# Reading mutations in a nanobody against a HicB family protein

The target is a HicB family protein from Clostridia.

Target sequence: MRNVYPVYFTKTEKNILVEVPDFDILTEGRDMNEAIDMARDAIELKCISMEDDKEDIPDPSRITELDISSGTFAEEGETIVSFVDVDSAEYRRKIDTRTVRRNVALPSWLNYEAGYFAHCI

Starting nanobody, numbered sequentially along its chain: EVQLVESGGGLVQPGGSLTLSCAASGSTSRFYVMAWYRQAPGKKRELVAGIFRLGRAKYADSVKGRFTISRDNAKNSVYLQMNSLRAEDTAVYYCAVLRAFSVEVAHWGQGTLVTVSS

The two are predicted to dock like this:
């Protein structure tokens, strides 16, 4: 699956706070590069989990439908909205490649999904 | 591989206090959130509190003002100070690491039992 999701980035004195409203994802980065990377990683991981659980992945909200002032971090600093591209098929391929290399070195890299990647938080 | 070791559970009277501790080992650089979840008998596991690497915390409404989460990044450890404990706080408490809130937990600890009873 390929999509582009709107993401709130709130700059504070120390970091950039990240919210993805379509998924209720909250994370952070030390700078904008890390914040974008963390947003993409979190969305792609969430999408894979939802696909494995046969859940419908939310469509991206339109910017005109978003109320930035109601965001979780709205009072913490200056918030901007930017778009983050995601590719869950590419992300799944990267995870599978890491699992094969880790299986040579990490025999306990099982589908520990028995509670972790298949659960809602 | 990441391993999480909890400690600090036990029996406590209502109104009492406990501190839970969790030490993480292994490669934790991609897990920005450390959190505590709890599960009472017959109930679903629920988030109690979580904390970002830089110290911002999130709490369940049921524990706000009574519980405080803190984190020591040098020790890869997270702590839960539980004050004004109530019978409904009785549960197995699990340490967890996540990349972000609302994303599935990457690794769980084994759990530590907290019992609040006279």

All structures and binding changes here are computational predictions, unconfirmed by measurement.

## 1. V103P

With V103P in place, the binder is predicted to bind worse. In CDR3, valine rests against target I25, A42 and L45, whereas the proline variant has no reliable pose. Proline may distort the loop at this hydrophobic patch. The starting nanobody remains the parent sequence, on which the next variant is built.

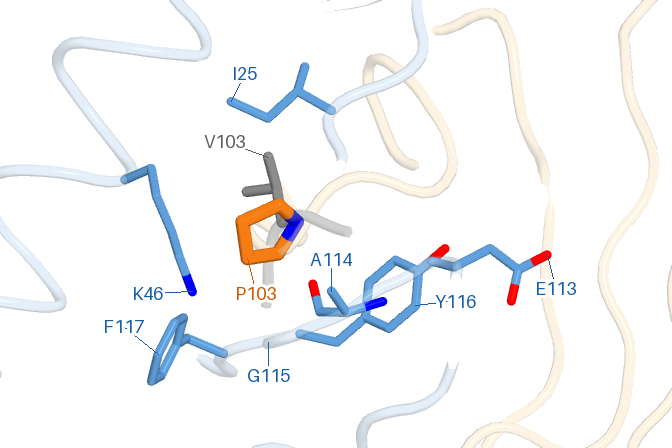
V103P near target I25 and K46, with the old side chain gray, the new one orange and target residues blue. Each close-up shows one of several predicted models, with close polar atoms joined by dashes; a bond that most other predictions lack is treated as absent in the text.

## 2. L98F

For L98F, the computed verdict is a loss. This CDR3 leucine has no persistent target contact, and the variant cannot be placed confidently, so contacts do not explain the result. The parent sequence keeps leucine.

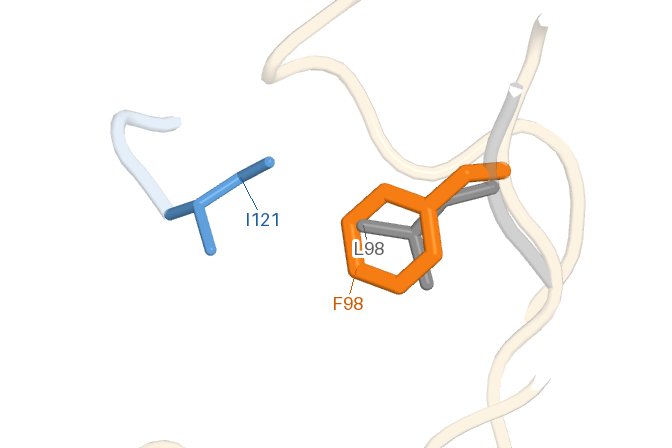
L98F overlaid on the parent pose, with target I121.

## 3. F101R

When F101R is introduced, the modelled complex is weaker. In CDR3, phenylalanine lies against target L26, and their backbones share a hydrogen bond. Arginine leaves the pose uncertain, perhaps because its charge suits this nonpolar contact poorly. Phenylalanine stays.

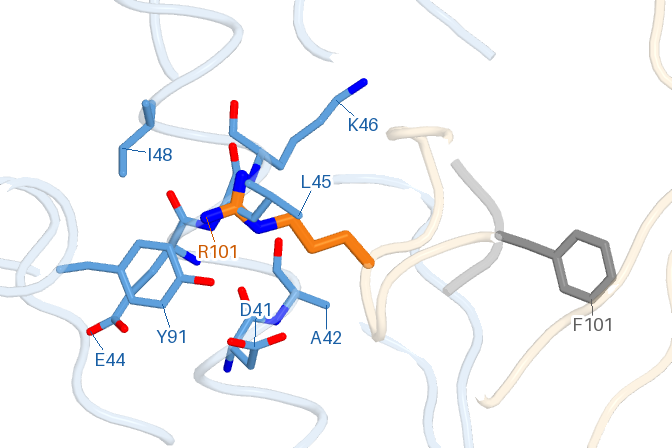
F101R overlaid on the parent pose, with target D41, E44 and L45.

## 4. A100G

A100G leaves the binder's predicted grip about as it was. The CDR3 alanine sits against target T27, while glycine only grazes L26 and T27. The methyl group seems to contribute little, and the parent sequence is unchanged.

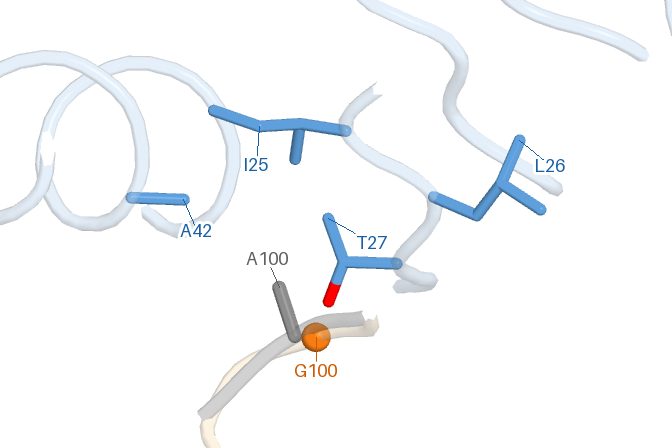
A100G beside target L26 and T27.

## 5. S102T

With S102T in CDR3, the binder is expected to bind about equally well. Threonine preserves serine's hydrogen bonds to target K46 and the D24 backbone, adds one to the F23 backbone, and leans on D24 instead of I25. The two hydroxyl side chains appear interchangeable, and serine stays.

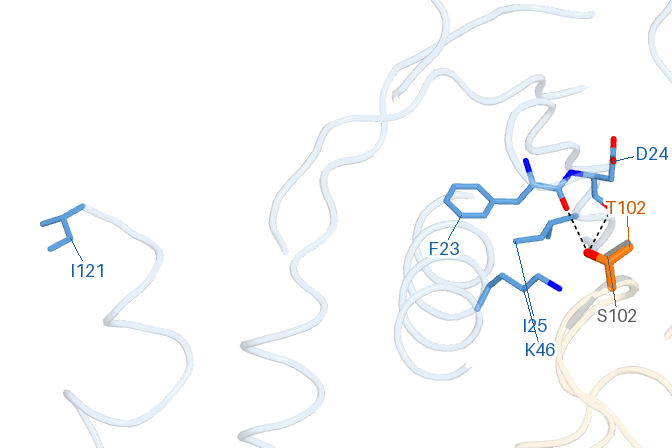
S102T with target F23, D24, I25 and K46.

## 6. R99Y

The computed verdict on R99Y is neutral. This CDR3 position loses a salt bridge to target D41 and a hydrogen bond to Y91, but keeps its backbone bond to T27. Tyrosine's packing against target M38 and L45 may offset the losses. The mutation is not kept.

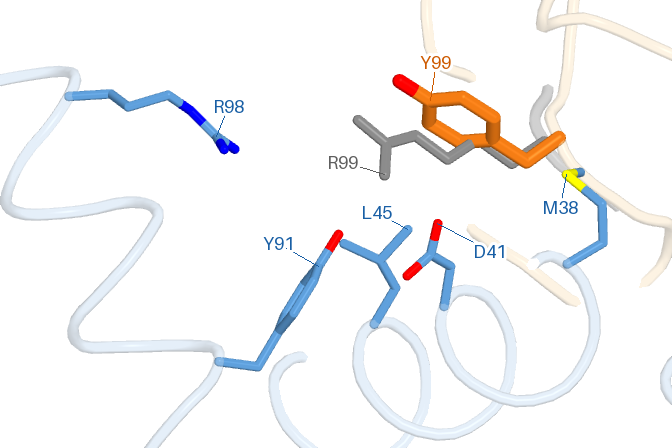
R99Y among target M38, D41, L45 and Y91.

## 7. S102N

When S102N is introduced, the predicted complex is far tighter. Asparagine hydrogen-bonds to the backbone of target F23 instead of D24 and keeps the K46 bond, while binder K58 gains contact with target L26. Threonine also reaches F23, so that bond alone is an unlikely explanation; the amide's geometry may seat the loop better. S102N enters the parent sequence.

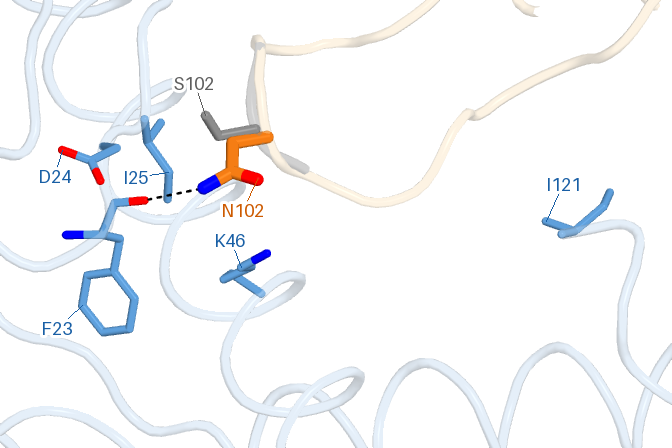
S102N with target F23, D24 and K46.

## 8. E104T

E104T makes little difference to the modelled grip. The CDR3 glutamate touches target L45 and hydrogen-bonds to S49, while threonine keeps only the L45 contact. Both the charge and the bond look dispensable, and the parent sequence stands.

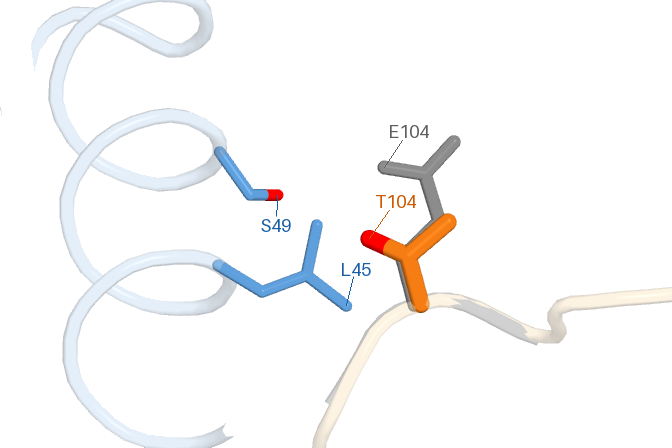
E104T beside target L45 and S49.

## 9. A100W

With A100W in place, predicted binding is far worse. Alanine fits against target T27, but the tryptophan variant finds no dependable pose. There is probably too little room for an indole ring, and alanine is retained.

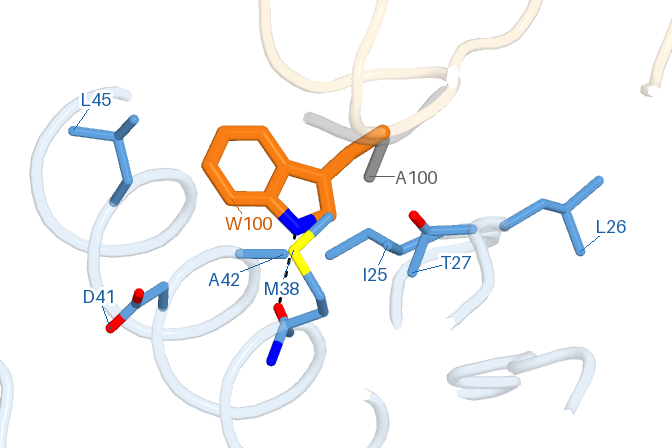
A100W among target T27, M38, D41 and A42.

## 10. A100Q

For A100Q, the prediction is a large loss. Glutamine keeps the contact with target T27, reaches M38 and A42, and hydrogen-bonds to D41 and the M38 backbone. Extra contacts need not help: crowding, or the cost of burying a polar amide, may outweigh them. Alanine stays.

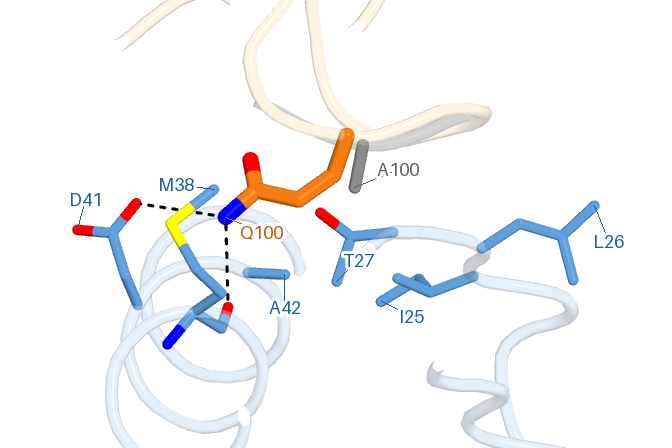
A100Q among target T27, M38, D41 and A42.

## 11. L54Y

When L54Y is introduced, the modelled complex is tighter. In CDR2, leucine touches target K14 and N15. Tyrosine keeps both and also reaches E28 as the pose shifts, suggesting that its broad ring covers this surface better. L54Y joins S102N in the parent sequence.

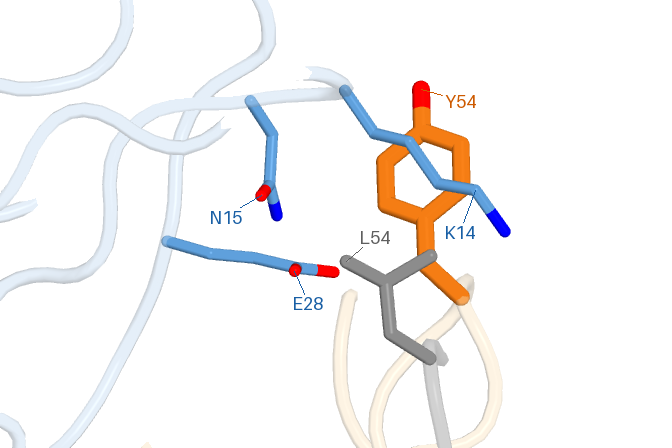
L54Y with target K14, N15 and E28.

## 12. R99L

R99L greatly tightens the predicted grip. Leucine gives up arginine's bonds to target D41 and Y91, keeps the backbone bond to T27 and settles against M38. Elsewhere, binder Y32 gains target G29, and binder Y54 trades target K14 and N15 for L17 and a backbone bond to E28.

Tyrosine at 99 also reaches M38, without benefit, so leucine's compact shape may matter, although the two are tested in different parent sequences. R99L is carried forward.

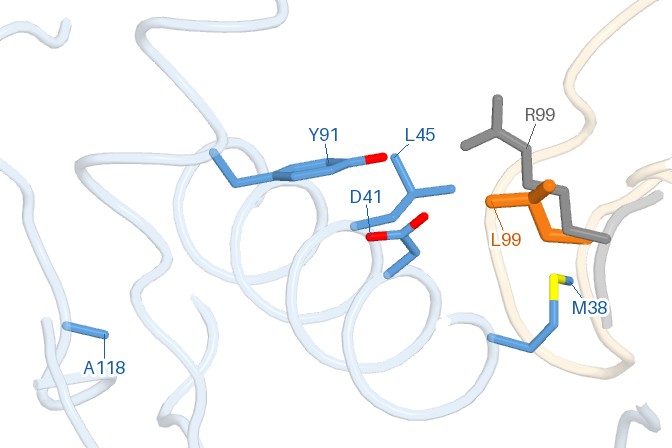
R99L among target M38, D41, L45 and Y91.

## 13. E104S

With E104S in place, expected binding is about the same. Serine hydrogen-bonds to target S49 just as glutamate does, again suggesting that this position needs no charge. The parent sequence keeps glutamate.

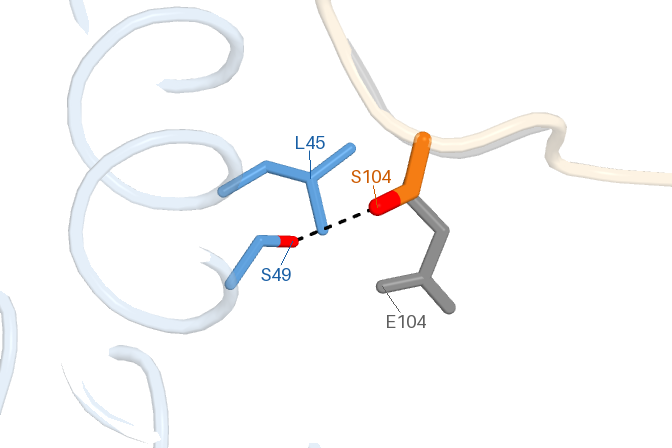
E104S beside target L45 and S49.

## 14. Y54N

The computed verdict on Y54N is a loss. Tyrosine now lies against target L17, E28 and F73 and hydrogen-bonds to E28 and E76. Asparagine merely brushes N15, L17 and E28, and is probably too small and polar to replace the ring. Tyrosine stays.

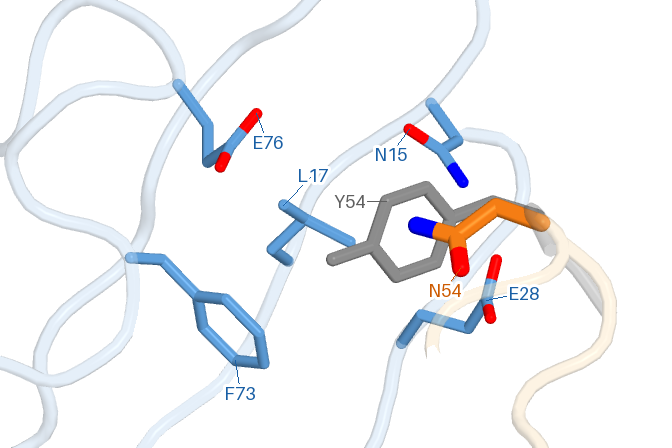
Y54N with target N15, L17, E28, F73 and E76.

## 15. Y32N

When Y32N is introduced, the predicted complex is weaker. This CDR1 tyrosine spans target E28, G29, E34 and M38, hydrogen-bonding to E34. Asparagine bonds instead to target T27 and the E28 backbone, apparently too short to reach the helix carrying E34 and M38. Binder Y54 also loses its contact with target L17. The mutation is dropped.

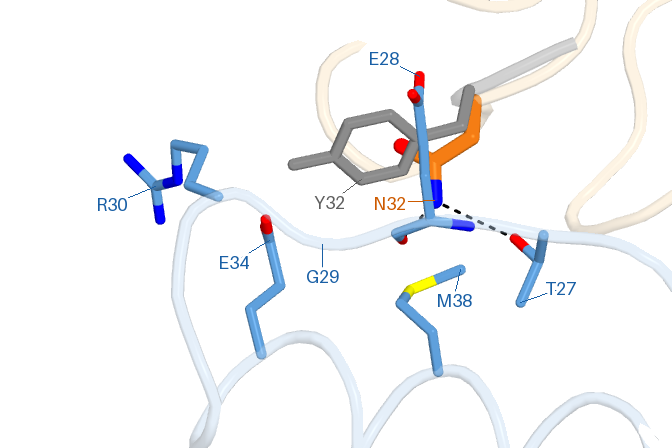
Y32N with target T27, E28, E34 and M38.

## 16. Y32K

Y32K keeps the modelled grip roughly as it was. Lysine still touches target E28 and M38, and replaces the hydrogen bond to E34 with a salt bridge. Reaching the helix thus seems more important than having a ring. The parent sequence retains tyrosine.

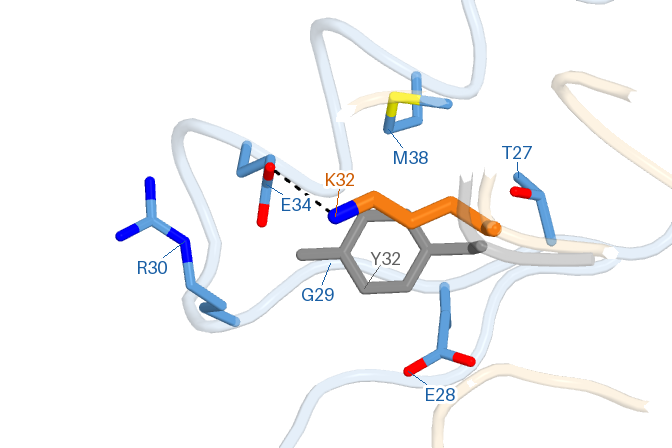
Y32K with target E28, E34 and M38.

## 17. R30Y

With R30Y in CDR1, the binder is predicted to bind worse. Arginine lies along target M38 and forms a salt bridge with D41, whereas tyrosine only skims M38 and W109 in a shifted pose. Losing the charge pair plausibly contributes, and arginine stays.

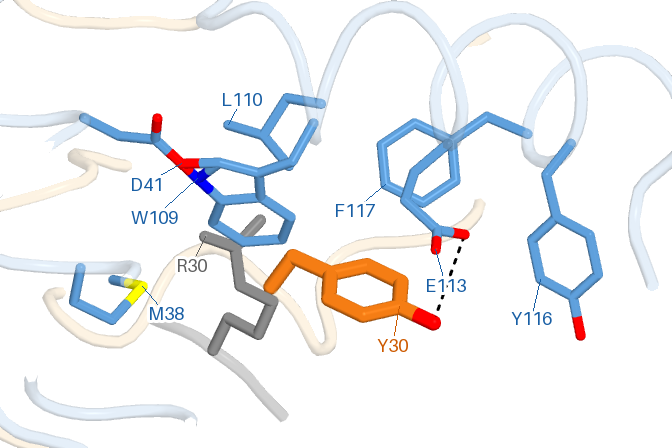
Binder R30Y with target M38, D41 and W109.

## 18. F101L

For F101L, the prediction is a loss. Leucine preserves both the packing and the backbone bond with target L26, but the pose moves, and binder Y54 loses target L17 and its backbone bond to E28. The phenyl ring may help orient the whole binder, and it is retained.

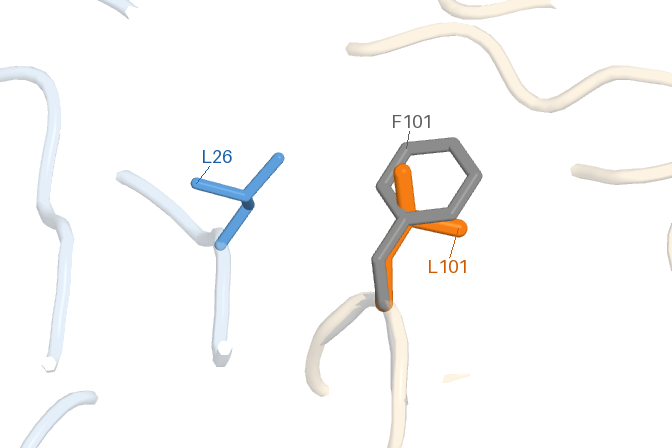
F101L beside target L26.

## What the target wants from a binder

The best design carries L54Y + R99L + S102N. It has a confidently modelled interface and is predicted to bind far better than the start.

Final sequence: EVQLVESGGGLVQPGGSLTLSCAASGSTSRFYVMAWYRQAPGKKRELVAGIFRYGRAKYADSVKGRFTISRDNAKNSVYLQMNSLRAEDTAVYYCAVLLAFNVEVAHWGQGTLVTVSS

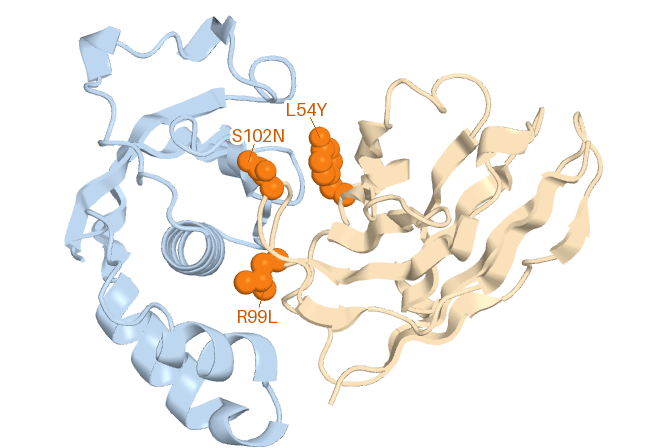
The final complex, with the target pale blue, the binder pale orange and side chains that differ from the start as orange spheres.

The predictions favor a CDR3 that follows the target strand around L26 and T27, held by backbone hydrogen bonds from binder positions 99 and 101. They prefer compact, nonpolar leucine at 99, a tiny residue at 100, phenylalanine at 101, asparagine at 102 and valine at 103. Position 104 tolerates small polar replacements.

In the other loops, they favor arginine at binder position 30 to pair with target D41, a long hydrogen-bond donor at 32 to reach target E34 and M38, and tyrosine at 54 to cover target L17, E28 and F73. Binder F52, R53, R56 and K58 also make contacts, but no variant tests them.

The predictions argue most strongly against large side chains at binder position 100. They also disfavor proline at 103, phenylalanine at 98, arginine or leucine at 101, tyrosine at 30, and the short amide of asparagine at 32 or 54.